# Mutating a nanobody against a YolD-like family protein from Peribacillus

Target: MHTAMEFSSTVKFTVWKDGFDWEYTGMIHRLDPITNLIYLELEKEKGHIIKIKFQDIVSVEVNPTEGY

Starting nanobody, numbered sequentially: QVQLVESGGGSVQPGESLRLSCQASGRSFVVLISAWYRQAPGKQRELVARIASGGRTYYGDSAWGRFTISRDNTRNTVYLQMTSLNVEDTAVYYCNGAIVDIASGLRVGEYWGRGTQVTVSS

Predicted starting complex, target first:
């Protein structure tokens, strides 16, 4: 039995770092499960790739419609 | 593809406890966020608890102090331990996850289980 889901290329991550919530929106460029890193290409700055640690992610929104 | 399956629901009396389980299965995936939601008849679906991959937990107002979310990564299973249950906890409880499907080109998807019924009645 399979639950249907909606795939999206755009994801918004909320990341807890240094006492603040940071929001990043973009497309996953690379995932490294050995080092627990997501490489995210930022939507608003094409070609700008940031690294996000899995353990710092506190929420994920698939196909965000708010806060573009 | 990845599937989420809940278990552990049932009927209990007020004051009793239940433990819900949600198992993720499939090939080549990473679970980033896991959560439990619930929906009672005539009410909107609400967040019960959420656990991030780093272990940070968040609880909705109705669950605060009574429910505990936890995770067993070796079994790809998330639990909701519910204590001091009352009639207002009667609802369908849904497992939810933000999951990267590695085989699908590293896309993140929102996955839902089919739900498990919890009924609290005297």
């Amino acid at each position: 039995m399979h639950t249907a889901m909606e795939f999206s290329s755009t994801v918004k991550f909320t990341v807890w770092k240094d006492g603040f919530d940071w929001e990043y929106t973009g497309m996953i460029h690379r995932l490294d499960p050995i080092t627990n890193l997501i490489y995210l290409e930022l939507e608003k700055e094409k070609g700008h790739i940031i690294k996000i640690k899995f353990q710092d992610i506190v929420s994920v929104e698939v196909n965000p419609t708010e806060g573009y | 593809q990845v599937q989420l399956v809940e278990s552990g629901g049932g009927s209990v009396q007020p004051g009793e406890s239940l433990r819900l389980s949600c198992q993720a299965s499939g090939r080549s995936f990473v679970v980033l966020i896991s959560a439990w939601y619930r929906q009672a008849p005539g009410k909107q679906r609400e967040l019960v608890a959420r656990i991030a991959s780093g272990g940070r937990t968040y609880y909705g107002d109705s669950a605060w102090g009574r429910f505990t979310i936890s995770r067993d990564n070796t079994r790809n299973t998330v639990y909701l331990q519910m204590t001091s249950l009352n009639v207002e906890d009667t609802a369908v409880y849904y497992c939810n996850g933000a999951i990267v499907d590695i085989a699908s080109g590293l896309r993140v998807g929102e996955y839902w289980g089919r739900g498990t019924q919890v009924t609290v009645s005297s």

All structures here, and all verdicts on whether binding rises, falls or holds, are computed rather than measured.

## V30I/G109A

Q: Is this binder improved by V30I/G109A?

A: It appears not; predicted binding hardly changes. In CDR1, the longer I30 rests against the target's helical F54, as valine did. In CDR3, A109 only grazes target V62, much like glycine. The starting design remains the running best.

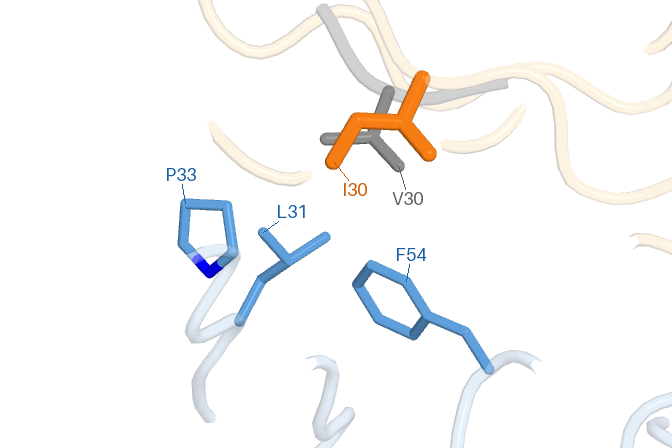
V30I near target L31, P33 and F54, with the old side chain gray, the new one orange and target residues blue. Dashes in these pictures mark polar contacts in a single prediction; the discussion ignores those that don't recur across predictions.

## L32Y

Q: Does L32Y leave predicted binding better or worse than the running best?

A: Worse. The binder's L32, in CDR1, nestles among the target's hydrophobic F13, I38 and V60. Tyrosine may be too bulky or polar there, though the mutant cannot be placed reliably enough to tell.

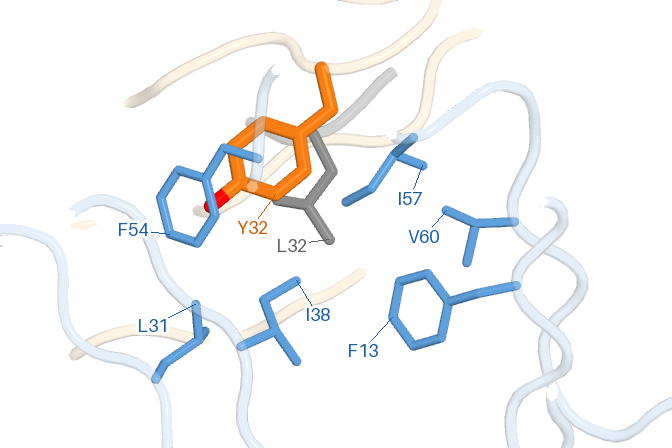
L32Y with target F13, I38 and V60.

## L32N

Q: Does binding rise after L32N?

A: No, it is predicted to fall, and the binding geometry becomes uncertain. Asparagine is close to leucine in size but polar. Together with tyrosine, it suggests that the target's F13, I38 and V60 prefer a nonpolar partner.

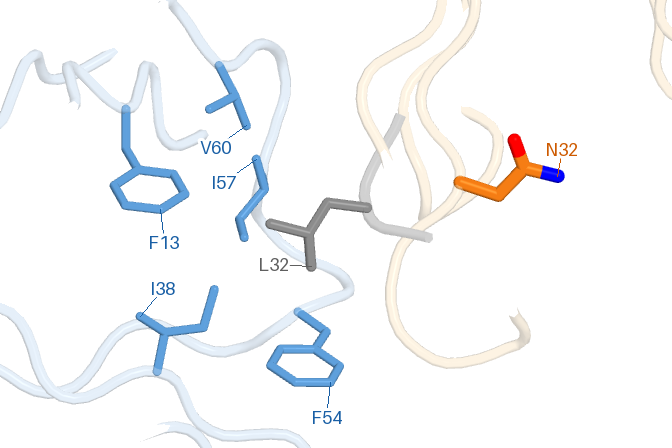
L32N with target F13, I38 and V60.

## R50E

Q: Does R50E strengthen the binder's hold on the target?

A: No, computed binding weakens, with no trustworthy model of the complex. The mutation reverses a charge in CDR2, but R50 only brushes target V58 and S59, so its contacts do not explain the loss.

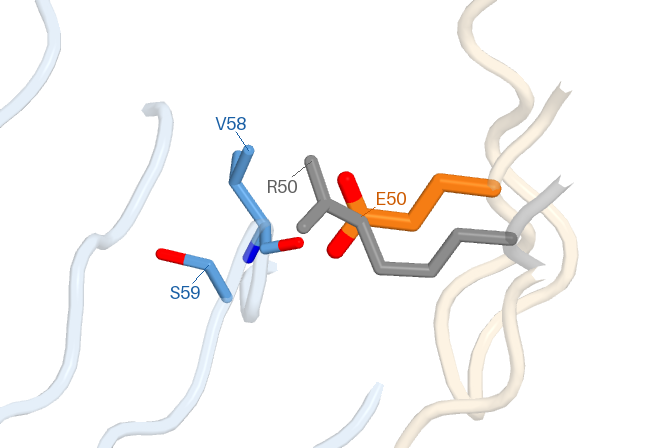
R50E beside target V58 and S59.

## S104H

Q: Does the S104H mutant bind less well than the running best?

A: No, about as well in the prediction. CDR3's S104 skims target F7, while histidine finds no lasting partner, and the binder's L106 loses touch with target L31. Position 104 seems peripheral, and the mutation is not kept.

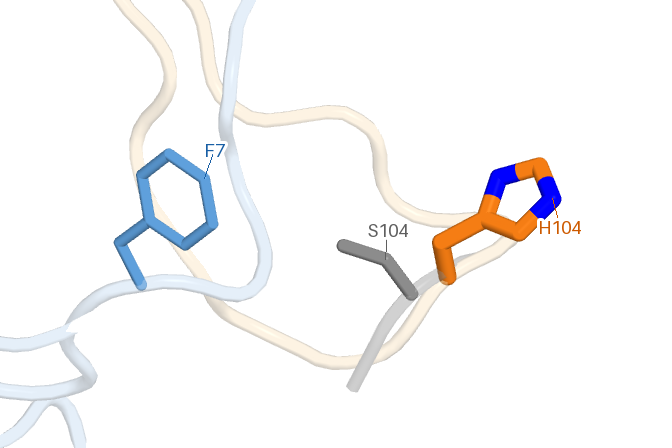
S104H near target F7.

## Y111Q

Q: Is binding gained or reduced with Y111Q?

A: Reduced, as modelled. The ring of CDR3's Y111 lies against M5 in a target loop. Glutamine probably offers methionine a poorer nonpolar surface, although the mutant's placement is unclear.

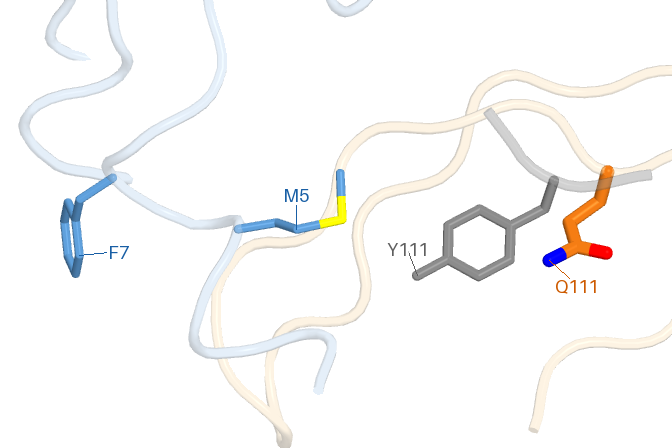
Y111Q with target M5 and F7.

## Y58F

Q: Is this binder improved by Y58F?

A: It appears not; predicted binding is about level. CDR2's Y58 leans on target V58, whereas phenylalanine, lacking the hydroxyl, makes no consistent contact. That interaction seems dispensable, and tyrosine stays.

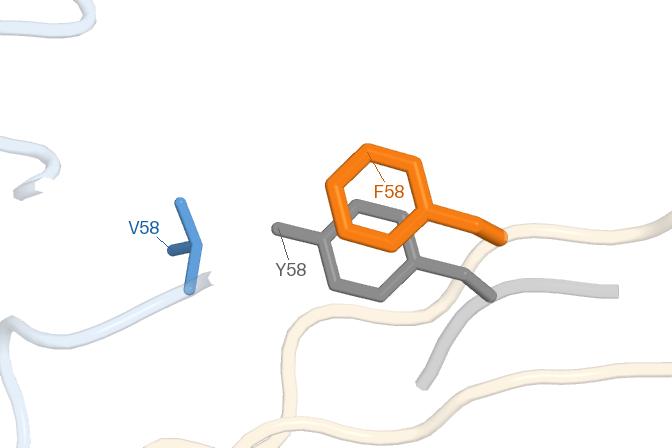
Y58F beside target V58.

## R56W/L106I

Q: With R56W/L106I, does the nanobody bind more or less tightly than the running best?

A: Neither; computed binding looks about equal. In CDR2, W56 keeps arginine's contacts with target W16 and V58 and adds a hydrogen bond to the target backbone at Q55. In CDR3, I106 retains target I28 and R30 but releases L31.

The binder's V30 now reaches target L31, while its Y58 leaves target V58. Gains and losses may cancel, and neither mutation is kept.

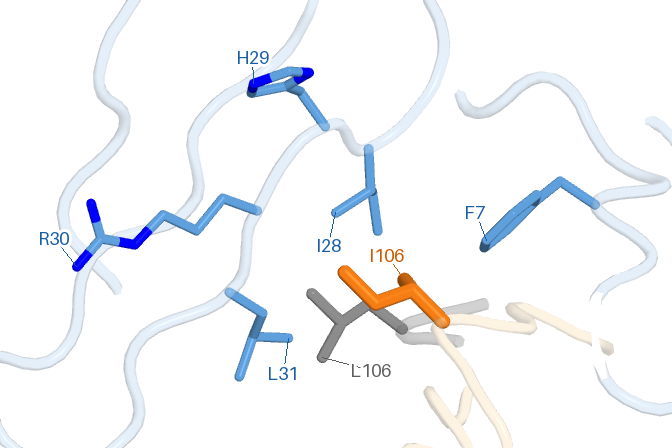
L106I with target I28, R30 and L31.

## V108L

Q: Does binding rise after V108L?

A: Yes, it is predicted to rise sharply. In CDR3, V108 touches target V11, I28 and V62. Leucine keeps I28, trades the others for M5 and F13, and forms a hydrogen bond between its backbone and that of target M5.

The whole binder shifts: its A52 meets target V58, its I102 and L106 reach target P33, and its L32 leaves target F13, I38 and V60. Leucine's longer reach plausibly suits this hydrophobic patch, though the new orientation may also contribute. This mutant becomes the running best.

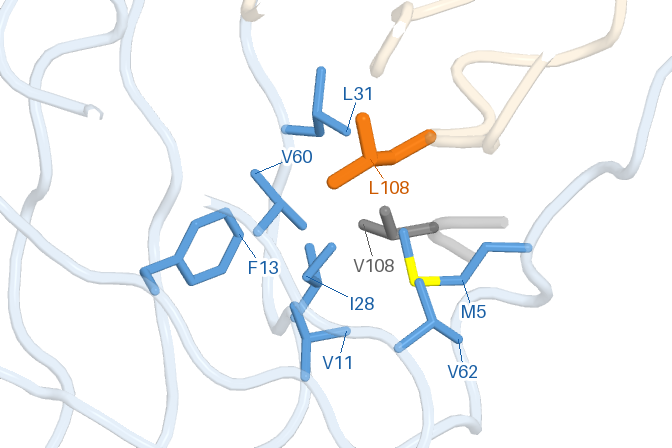
V108L among target M5, V11, F13, I28 and V62.

## V100F/E110Y

Q: Does V100F/E110Y strengthen the binder's hold?

A: No, predicted binding gets weaker. In CDR3, F100 extends valine's contact with target L31 to I28 and I38. Y110 gives up glutamate's backbone hydrogen bond with target T3, lies against target V62 and hydrogen-bonds to the target backbone at V60 and V62.

The binder gains other contacts, but its R50 loses a hydrogen bond to target V58's backbone and its L106 leaves target P33. The large rings may disturb the fit, but neither can be blamed individually.

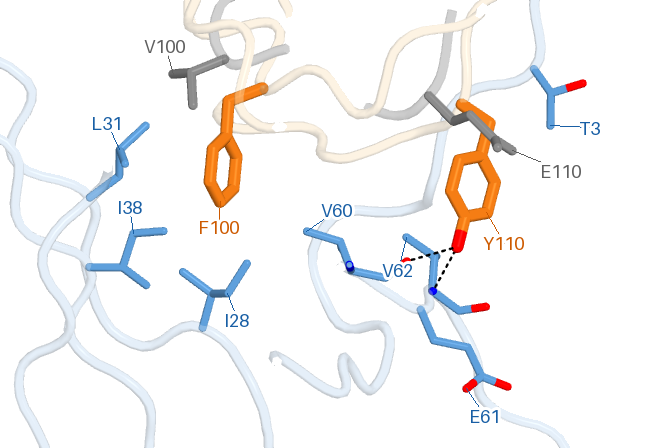
V100F/E110Y with target T3, I28, L31, I38, V60 and V62.

## Y58P

Q: Does the Y58P mutant bind less well than the running best?

A: Yes, far less well by prediction, and it has no dependable placement. The binder's Y58 touches target V58, but phenylalanine lost that contact without evident cost. Proline, being rigid and lacking a backbone NH, more likely distorts CDR2.

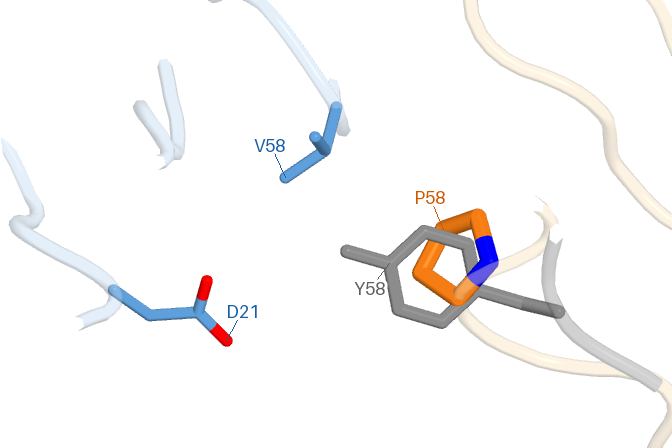
Y58P near target D21 and V58.

## V30I/I33V

Q: Is binding gained or reduced with V30I/I33V?

A: Gained, in the calculation. In CDR1, I30 keeps target F54 and adds P33, while the smaller V33 still lies along target I57, V58 and S59. The gain comes although the binder's R107 loses a salt bridge to target E6, its E110 a backbone hydrogen bond with T3, and its Y111 a contact with H2.

CDR1 may fit more snugly, but neither mutation is isolated: the earlier V30I had a different partner and binding orientation. Both join the running best.

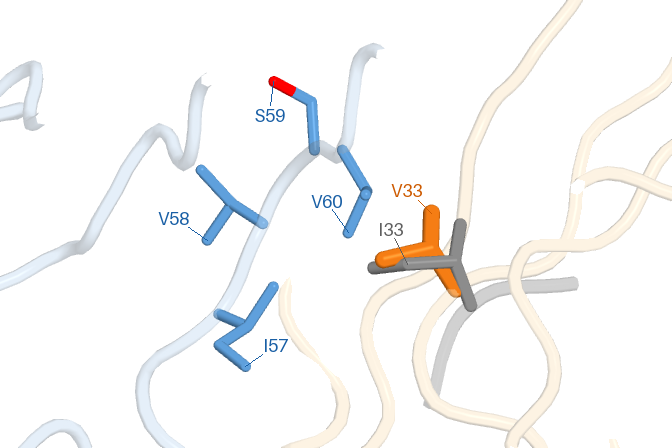
I33V along target I57, V58 and S59.

## S53F/R107Y

Q: Is this binder improved by S53F/R107Y?

A: It appears not; predicted binding worsens greatly, and the complex is poorly defined. CDR2's S53 hydrogen-bonds to target F54's backbone, which a phenylalanine side chain cannot do. CDR3's R107 rests against target M5, where tyrosine may fit badly. Either mutation, or both, could be responsible.

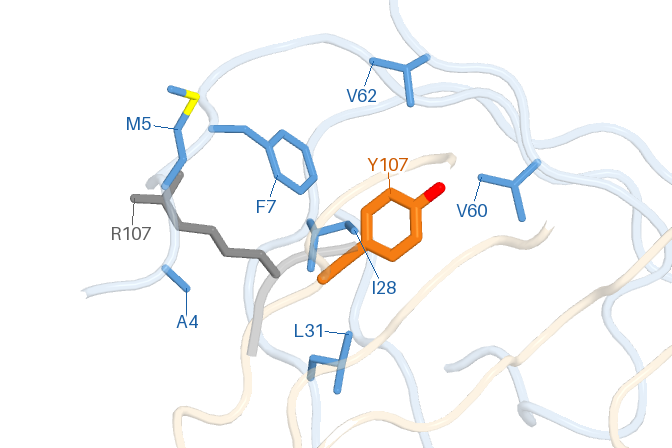
R107Y near target A4, M5 and F7.

## Y58H

Q: Is the Y58H mutant a better or worse binder than the running best?

A: Neither; the prediction is about the same. The binder's Y58 now hydrogen-bonds to target D21 as well as touching V58, and histidine holds neither steadily. This again suggests that these contacts are optional. The running best is unchanged.

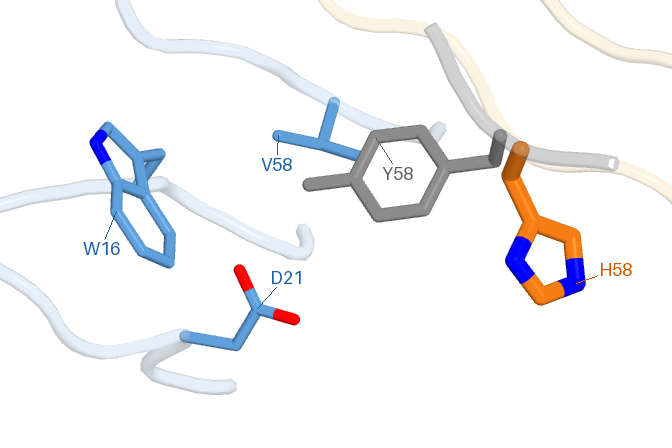
Y58H with target W16, D21 and V58.

## L108R

Q: Does binding rise after L108R?

A: No, computed binding falls steeply, with no reliable docking position. The binder's L108 sits against F13 and I28 on the target's strands, where a long, charged side chain would probably be costly to bury.

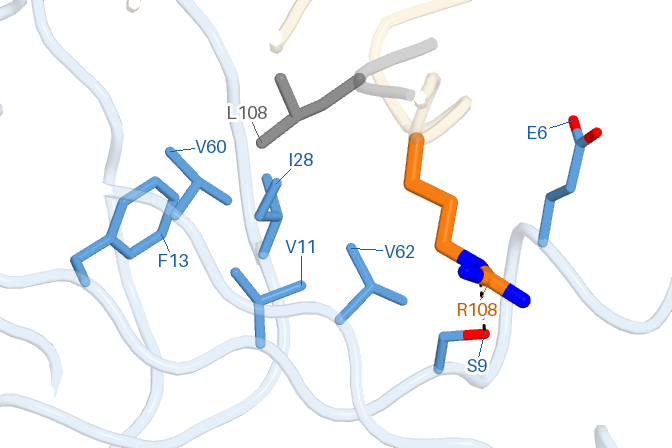
L108R near target V11, F13 and I28.

## L108N

Q: Does L108N strengthen the binder's hold?

A: No, predicted binding gets much weaker, and the placement is again doubtful. Asparagine is uncharged and roughly leucine's size, so polarity itself seems unwelcome beside target F13 and I28.

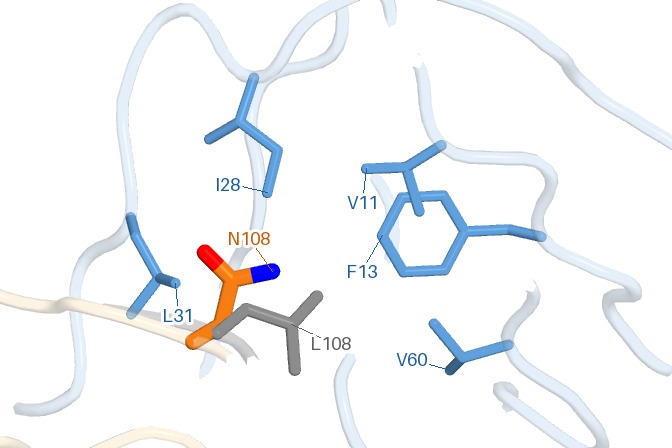
L108N laid onto the earlier design's pose, near target F13 and I28.

## E110K

Q: Does the E110K mutant bind less well than the running best?

A: No, it is predicted to bind better. CDR3's E110 has no stable target partner at this stage, while lysine hydrogen-bonds to the backbone of target V60. The binder's V33 and R50 lose contact with target S59.

Lysine can donate to a backbone carbonyl, which glutamate cannot, and this may explain the gain. Y110 reached the same backbone in a poorer mutant alongside V100F, so such a bond is no guarantee. E110K is carried forward.

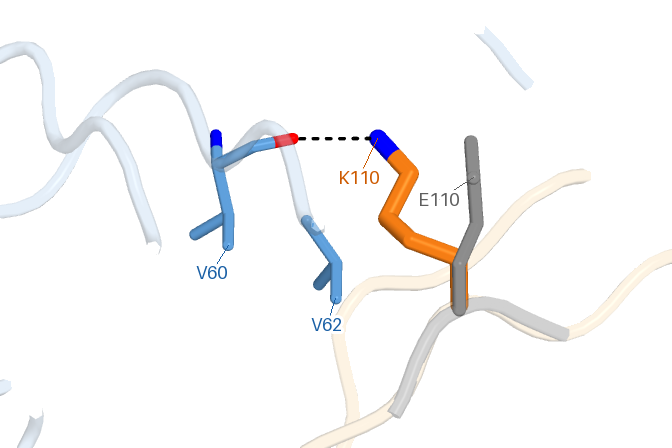
E110K beside target V60 and V62.

## The resulting design

The best design overall carries V30I/I33V/V108L/E110K: QVQLVESGGGSVQPGESLRLSCQASGRSFIVLVSAWYRQAPGKQRELVARIASGGRTYYGDSAWGRFTISRDNTRNTVYLQMTSLNVEDTAVYYCNGAIVDIASGLRLGKYWGRGTQVTVSS

It is predicted to bind far better than the starting design, with moderate confidence in the modelled interface.

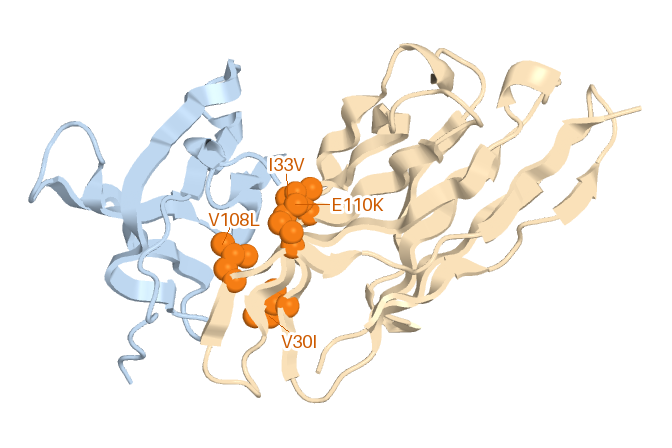
The final complex, with the target pale blue, the binder pale orange and side chains that differ from the start as orange spheres.

## What this target wants

The predictions favor nonpolar side chains over the target's hydrophobic surface. The clearest case is leucine at binder position 108, against target F7, F13 and I28. The binder's V100, I102 and L106 cover target L31 and P33, while its aliphatic I30, L32 and V33 span target P33, F54, I57 and V58.

The favored polar contacts reach the target's backbone, from binder R50 to V58, S53 to F54 and K110 to V60. Binder position 58 tolerates several aromatic rings, and histidine at 104 makes little difference.

The predictions argue against polar or charged residues at 108, proline at 58, and the pairs S53F/R107Y and V100F/E110Y. In the starting design they also disfavor tyrosine or asparagine at 32, glutamate at 50 and glutamine at 111. Extra contacts alone do not ensure better predicted binding.